User: The target is a DUF7660 family protein from Pseudomonadota.

Target sequence: MNKVNFEESIKHIESRDDFVGFVRALKNDLLLDPESWENPTLEEFLEALSSWTEDMDGYYKNNNLPMPTDIPWSRFAEILLASKYYE

Starting minibinder: SAERRRIARRQRILRRLPSDQLDPERARRIAEEIVAAQGPAFGVPGKTLEEIGADRRAIRERVLREHGVEVR

Co-folded model of the target and the binder:
Amino acid sequence: MNKVNFEESIKHIESRDDFVGFVRALKNDLLLDPESWENPTLEEFLEALSSWTEDMDGYYKNNNLPMPTDIPWSRFAEILLASKYYE
Amino acid sequence: SAERRRIARRQRILRRLPSDQLDPERARRIAEEIVAAQGPAFGVPGKTLEEIGADRRAIRERVLREHGVEVR
């Protein structure tokens, strides 16, 4: 099975087109490997998106990373990936 | 605020609990226990987003089993 390494892929997102490709890959991941998704329904995914966005400062603080002040395409992708997993 | 986040977190956990096994008061107590236990999972540096999610699921499942609730 060709498993996309989404965490690694995010590091290379710079453009809008890179983001579009990421989202298409994430959609295909849901279709091909739904069992790996904590939040496979739209309701669950949107709830996780909201919750992660509210909680994410703790992630950066706990890893001694700078607090984000903007949403580049790569952070948008990161938030979407977090929404797959965050409960 | 931290308290507002905790309340929202509890409500989200409540929606995941098996409603056919738990009365509302018991569900709230278990959800509060899960929220309290899950907090430390954010504090471990170097975990991926997948690992953070897996840790939080494992905590919820452990607490449910400790209360005799069937994990689905």

Model: All structures and binding effects here are a prediction model's presumably reasonable guesses, not measurements.

User: Binding-wise, would I regret ordering R12N+L49V+R56N?

Model: Probably; predicted binding gets worse. Binder Asn12 loses arginine's contacts with target Glu47 and Ser51, Val49 no longer packs against target Glu7, and Asn56 lets go of target Tyr86. Shorter side chains may simply lack the reach.

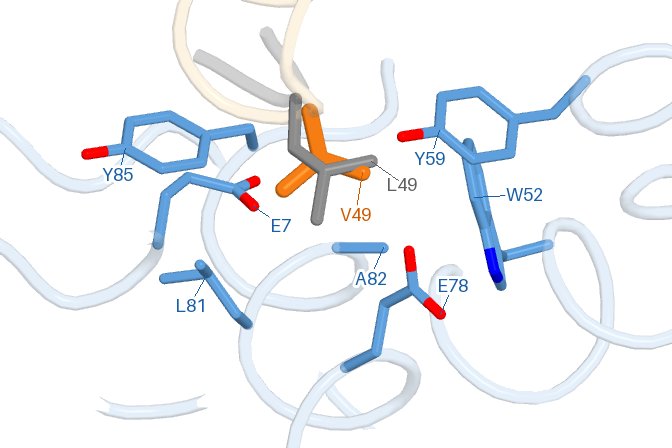
L49V near target Glu7, Trp52 and Leu81, with the old side chain gray, the new orange and target residues blue. Only one of the repeated predictions is pictured each time, with dashes for its possible hydrogen bonds; only those that persist from model to model count as bonds in the text.

User: Is F42H+K47S+E66D tolerated without loss of affinity?

Model: No, predicted affinity falls. Binder loop residue Phe42 lies against target Trp52, Asp55, Tyr59 and Tyr86. The more polar histidine trades that largely aromatic packing for Gly58 and a hydrogen bond to Asp55's backbone. The other substituted positions hardly engage the target.

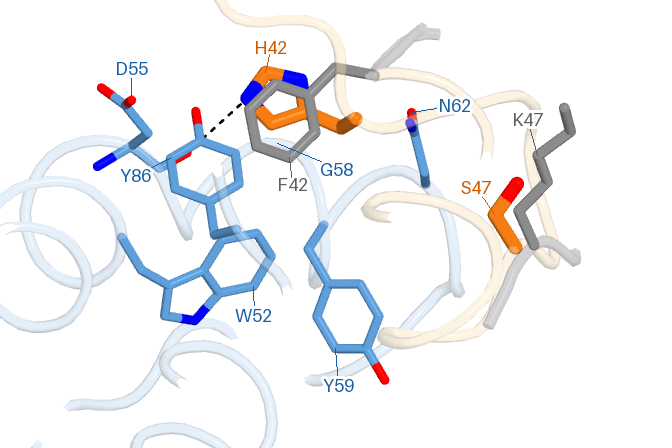
F42H+K47S near target Trp52, Asp55 and Tyr59.

User: I'm considering R5Y+R57N+R60L. Does it bind better or worse than the parent sequence?

Model: Much worse, by prediction, with no reliable binding pose. In the binder's third helix, Arg57 and Arg60 form salt bridges with target Glu38 and Glu87, respectively, which neutral replacements cannot do. Binder Arg5, against target Glu54, goes too.

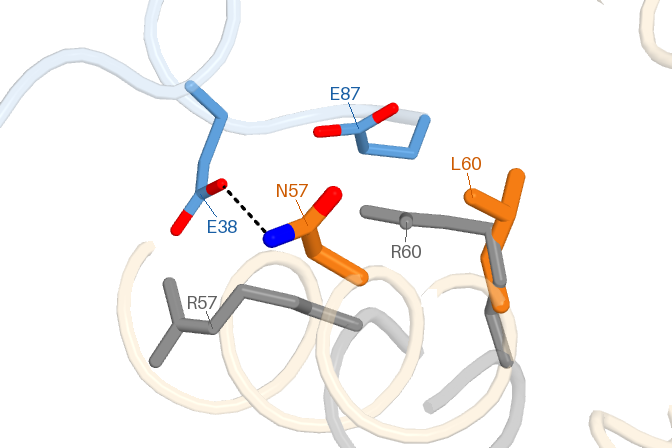
R57N+R60L near target Glu38 and Glu87.

User: Weaker or stronger: the binder with R5F+R15Q+E50N?

Model: Far weaker in the model, which cannot place it confidently. Gln15 lacks the charge for the binder's salt bridge to target Glu47. The step also alters the binder residues resting on target Glu54 and Tyr85, so the cause is unresolved.

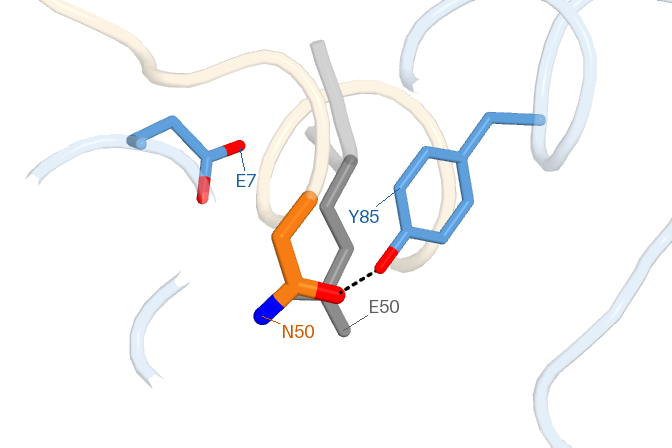
E50N near target Glu7 and Tyr85.

User: Would I regret ordering R15Y+F42N+G53S?

Model: Probably; predicted binding drops sharply and the pose is uncertain. The binder gives up both Arg15's charge and Phe42's ring, while Ser53 adds a side chain near target Tyr85. Any could contribute.

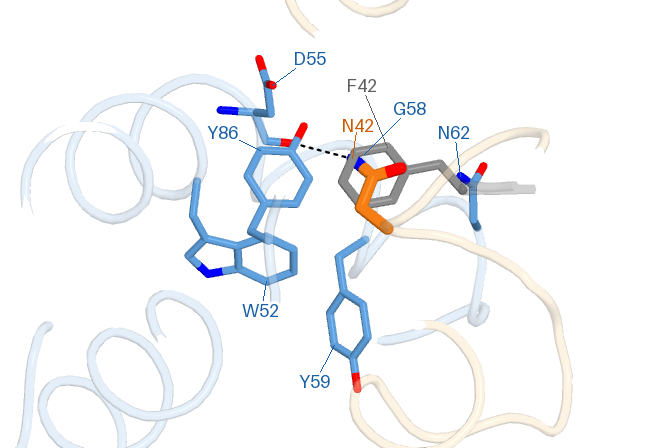
F42N near target Trp52, Tyr59 and Tyr86.

User: Does R9I+P45Y+G46S preserve affinity?

Model: No, computed affinity declines. Binder Ser46 packs against target Asn63 but loses glycine's backbone hydrogen bond to it, and binder Thr48 leaves target Glu7. The loop may need glycine's flexibility. Ile9 and Tyr45 offer little contact.

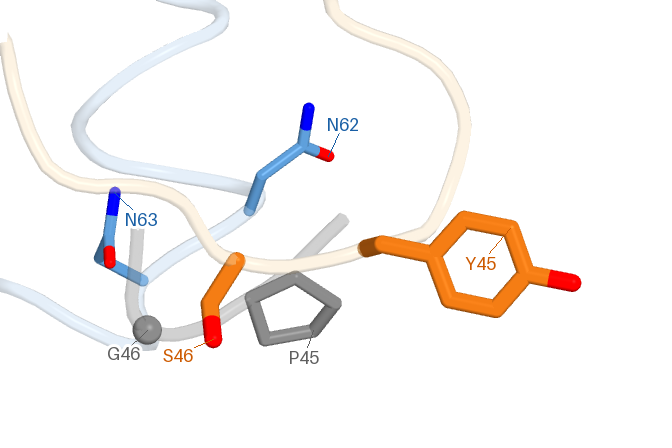
G46S+P45Y near target Asn62 and Asn63.

User: Should I expect better or worse binding from R12K+F42G+R60V?

Model: Much worse; no dependable pose is predicted. Binder Lys12 stays positive but may not reproduce arginine's hydrogen bond to target Ser51. Gly42 removes the aromatic ring, and Val60 cannot pair with target Glu87.

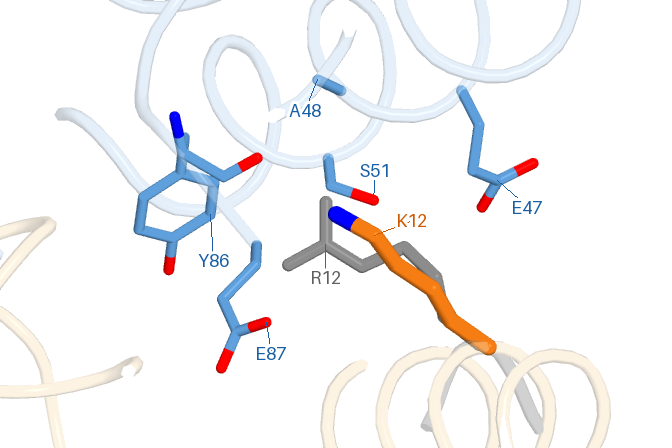
R12K, overlaid on the earlier design's pose, near target Glu47 and Ser51.

User: Weaker or stronger with R5V+K47Y+R60H?

Model: Predicted to be far weaker, without a trustworthy pose. The binder sheds positive charge near target Glu54 and Glu87, plausibly costly on this acidic surface. Histidine is shorter than arginine and mostly neutral.

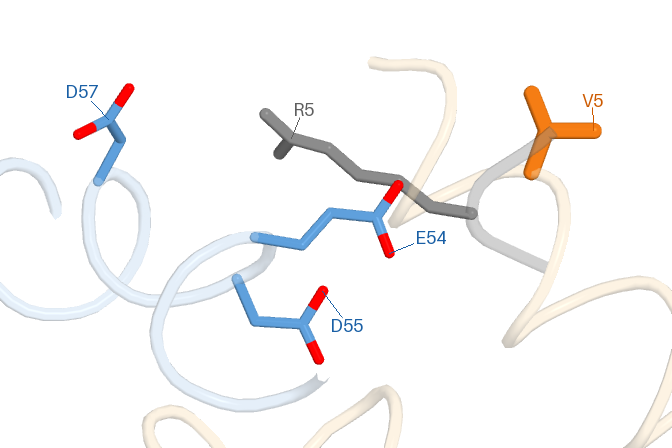
R5V, overlaid on the earlier design's pose, near target Glu54 and Asp55.

User: Is R15A+F42H+K47S an order I'd regret?

Model: Probably; modelled binding falls steeply and the placement is unclear. F42H+K47S cost less alongside E66D, suggesting that binder Arg15's salt bridge to target Glu47 matters in this parent sequence.

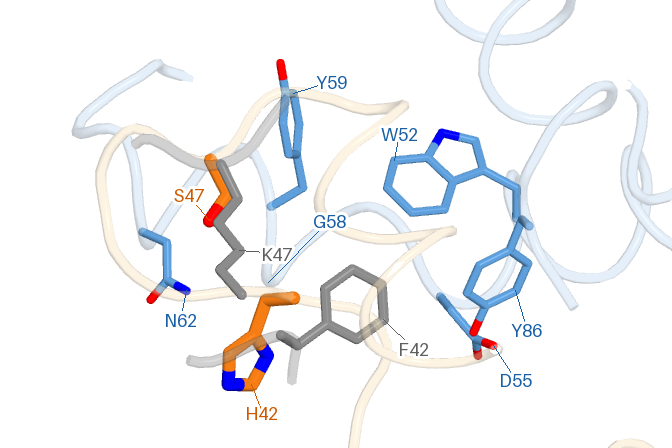
F42H+K47S near target Trp52, Gly58 and Tyr59.

User: Is R12F+F42L+E50L tolerated?

Model: No, predicted affinity drops heavily, with no convincing pose. Binder Phe12 puts a nonpolar ring where arginine meets target Glu47 and Ser51. The leucines also change the side chains facing target Trp52 and Tyr85.

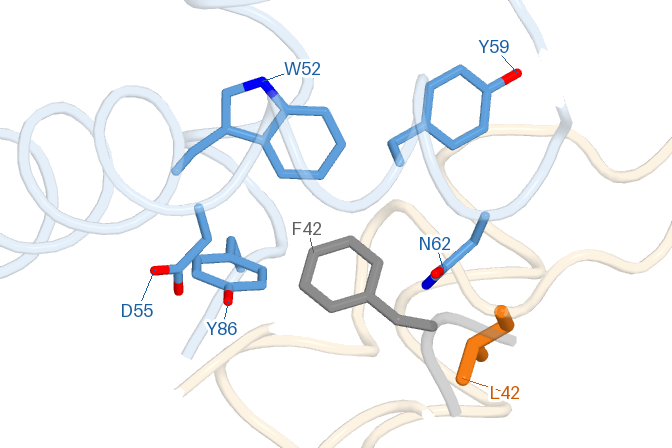
F42L near target Trp52, Tyr59 and Tyr86.

User: Does G43Q+P45L+R57Q bind better or worse than the parent sequence?

Model: Much worse in the prediction, which settles on no pose. Binder Gln57 cannot form a salt bridge with target Glu38. Replacing glycine and proline may also reshape the binder's loop beside target Asn62.

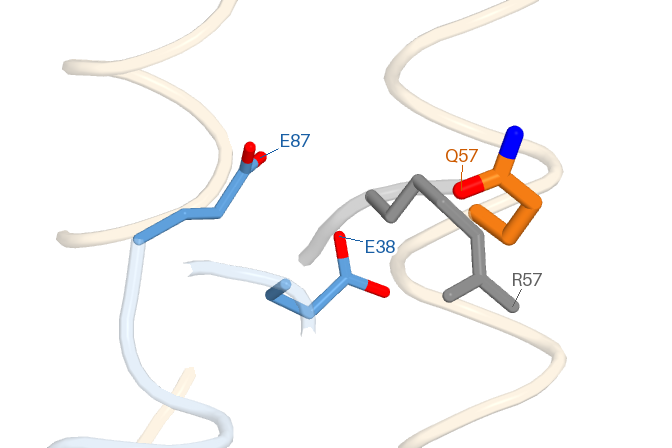
R57Q, overlaid on the earlier design's pose, near target Glu38 and Glu87.

User: Weaker or stronger with A8E+G53W+R60M?

Model: Far weaker by computation, and the pose is doubtful. Binder Glu8 brings negative charge near target Glu54, Trp53 may crowd target Tyr85, and Met60 lacks the charge to pair with target Glu87.

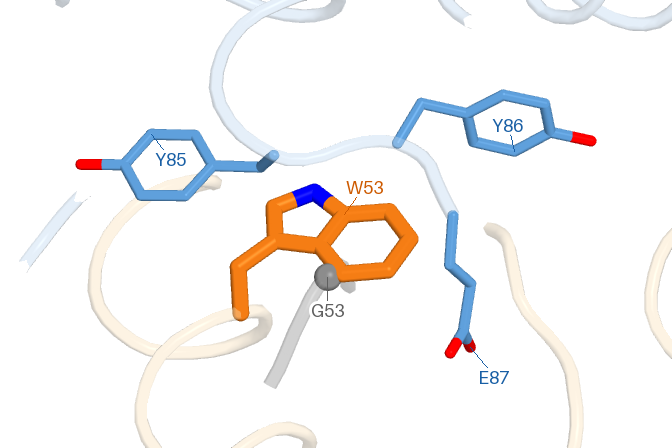
G53W near target Tyr85, Tyr86 and Glu87.

User: Would I regret ordering A2K+Q38R+F42N?

Model: No, predicted binding improves, and this becomes the parent sequence. In the binder's second helix, Gln38 only grazes target Glu87, whereas Arg38 forms a salt bridge and hydrogen-bonds to its backbone. That plausibly helps, though binder Arg16 and Arg57 lose bonds to Glu87.

Binder Asn42 hydrogen-bonds to target Tyr86, so phenylalanine is evidently replaceable. Binder Lys2 makes no lasting contact, while Arg5 gains a salt bridge to target Glu54.

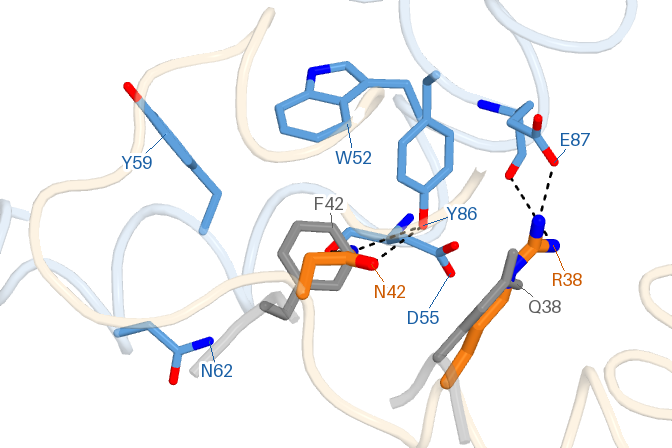
F42N+Q38R near target Tyr86 and Glu87.

User: Is R9Q+R10M+K47R tolerated without loss of affinity?

Model: Yes, predicted affinity even improves, making this the new parent sequence. Binder position 9 trades a salt bridge with target Asp55 for packing on Glu47, while binder Lys2 and Arg6 gain bridges to Asp55 and Glu54, respectively. Met10 and Arg47 only brush the target. The first helix seems to settle differently, but no single substitution can be credited.

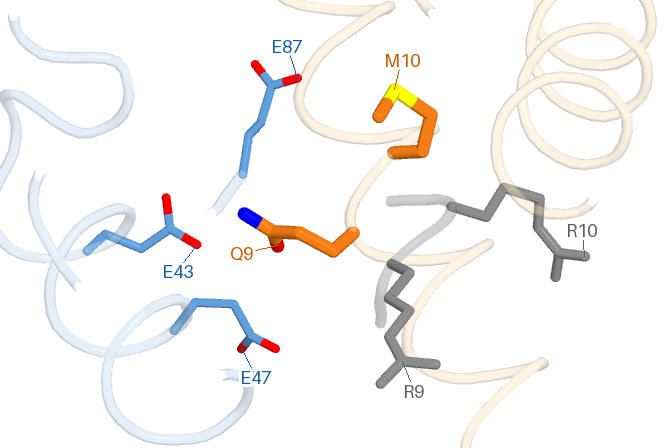
R9Q+R10M near target Glu47 and Glu87, with the old binder overlaid on the new pose.

User: I'm considering K2P+I13D+R38Y. Better or worse binding?

Model: Much worse, as modelled. Binder Pro2 loses lysine's contacts with target Glu54 and Asp55. Asp13 replaces packing on target Glu87 with a negative charge near it and Glu44, probably causing repulsion. Binder Tyr38 keeps the hydrogen bond to Glu87's backbone but loses the salt bridge.

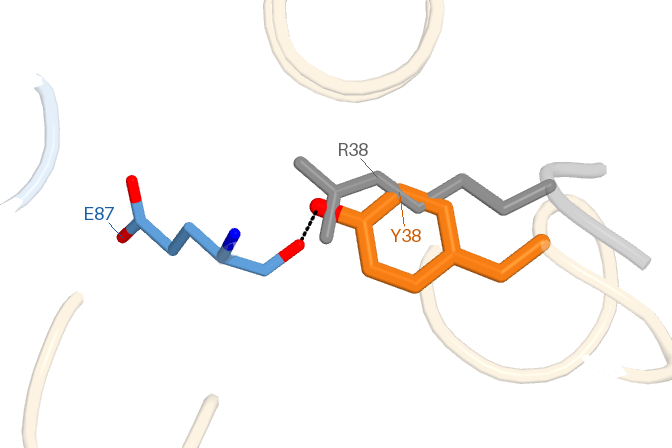
R38Y near target Glu87.

User: Weaker or stronger with K2W+R5S+I52F?

Model: Far weaker, the model predicts. Binder Trp2 and Ser5 forfeit salt bridges to target Asp55 and Glu54. In the third helix, binder Phe52 still meets target Trp52 and Tyr86 but loses Tyr59, so isoleucine may fit better.

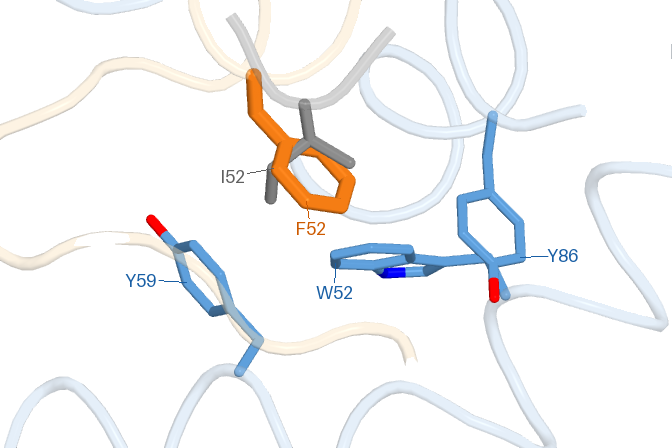
I52F near target Trp52, Tyr59 and Tyr86.

User: Would I regret ordering I13V+A41L+R57M?

Model: Probably; expected binding is much worse. Binder Leu41 adds packing on target Trp52 and Tyr86, but the shorter Val13 loses target Glu87, and Met57 touches target Glu38 without a salt bridge. Binder Arg6 and Arg16 also lose bridges, and these losses apparently dominate.

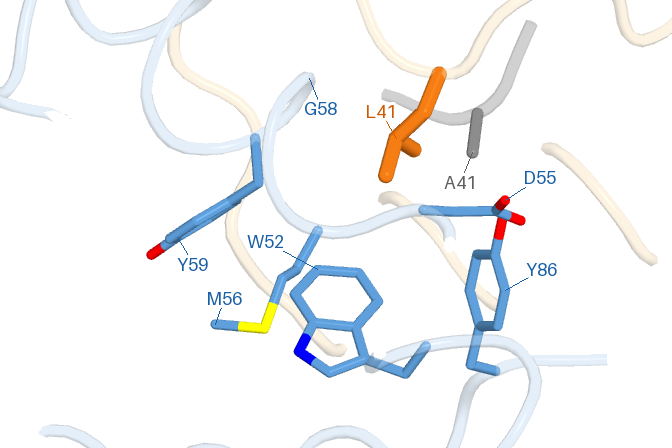
A41L near target Trp52, Asp55 and Tyr86.

User: Does R38L+N42H+G43P preserve affinity?

Model: No, predicted affinity falls sharply. Binder Leu38 abandons target Glu87, a likely cause, and binder Arg6 loses its bridges to target Glu54 and Asp55. His42 adds packing on target Tyr86, and Pro43, like glycine, just skims target Asn62.

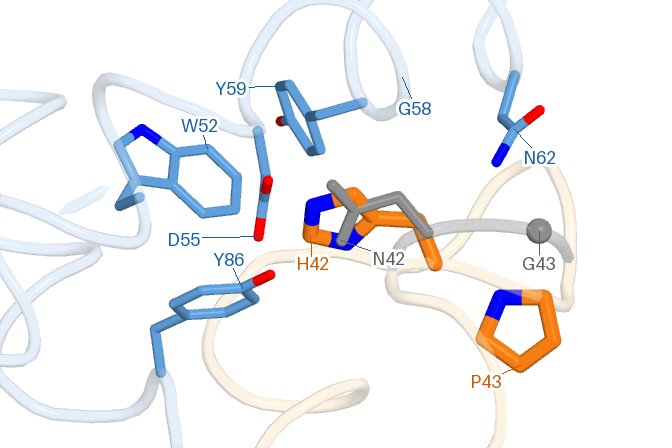
N42H+G43P near target Tyr59, Asn62 and Tyr86.

User: Does A8D+P18Y+G43P bind better or worse than the parent sequence?

Model: Better, by prediction, so it is carried forward. Direct contacts don't explain why: binder Asp8 and Tyr18 have no steady ones, and Pro43 merely grazes target Asn62. Binder Gln9 gains hydrogen bonds to target Asn39 and Glu44's backbone, but does so in the previous step too. Proline may stiffen the loop, though no variant isolates it.

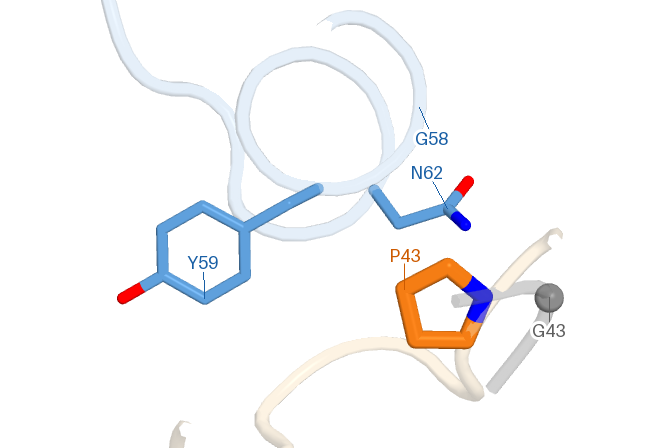
G43P near target Gly58, Tyr59 and Asn62.

User: Which design is best overall?

Model: That one, combining A2K+Q38R+F42N, R9Q+R10M+K47R and A8D+P18Y+G43P. It is predicted to bind far better than the starting design, with a confidently modelled interface.

Final sequence: SKERRRIDQMQRILRRLYSDQLDPERARRIAEEIVAARGPANPVPGRTLEEIGADRRAIRERVLREHGVEVR

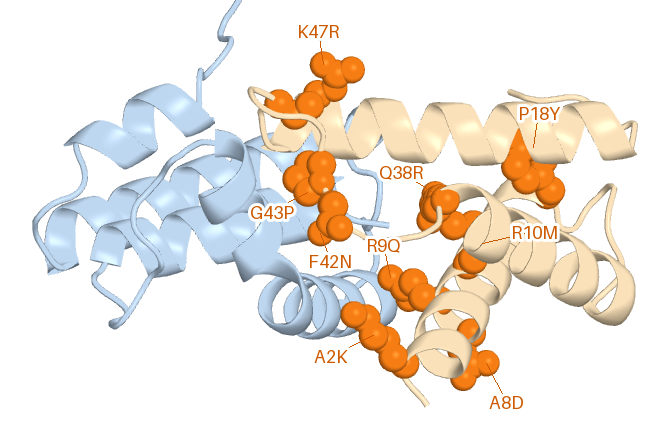
The final complex, target pale blue and binder pale orange, with side chains differing from the start as orange spheres.

User: What does this target want from a binder?

Model: The predictions favor long, positive side chains facing its acidic residues. Binder Lys2, Arg5 and Arg6 cover target Glu54 and Asp55; binder Arg12 and Arg16 pair with target Glu43 and Glu44; and binder Arg38, Arg57 and Arg60 hold target Glu87 and Glu38. Placement seems to matter more than total charge, since neutral Gln9 and Met10 fit well.

They also favor aliphatic Leu49 and Ile52 in the binder against target Trp52 and Tyr59, Ile13 against target Glu44 and Glu87, and Gly46 for a backbone hydrogen bond to target Asn63. Binder position 42 need not be aromatic.

Substitutions always come in groups here, so individual roles are inferred. Still, the predictions argue against neutralizing the bridging residues, shortening the hydrophobic anchors or placing an acid beside target Glu44 and Glu87.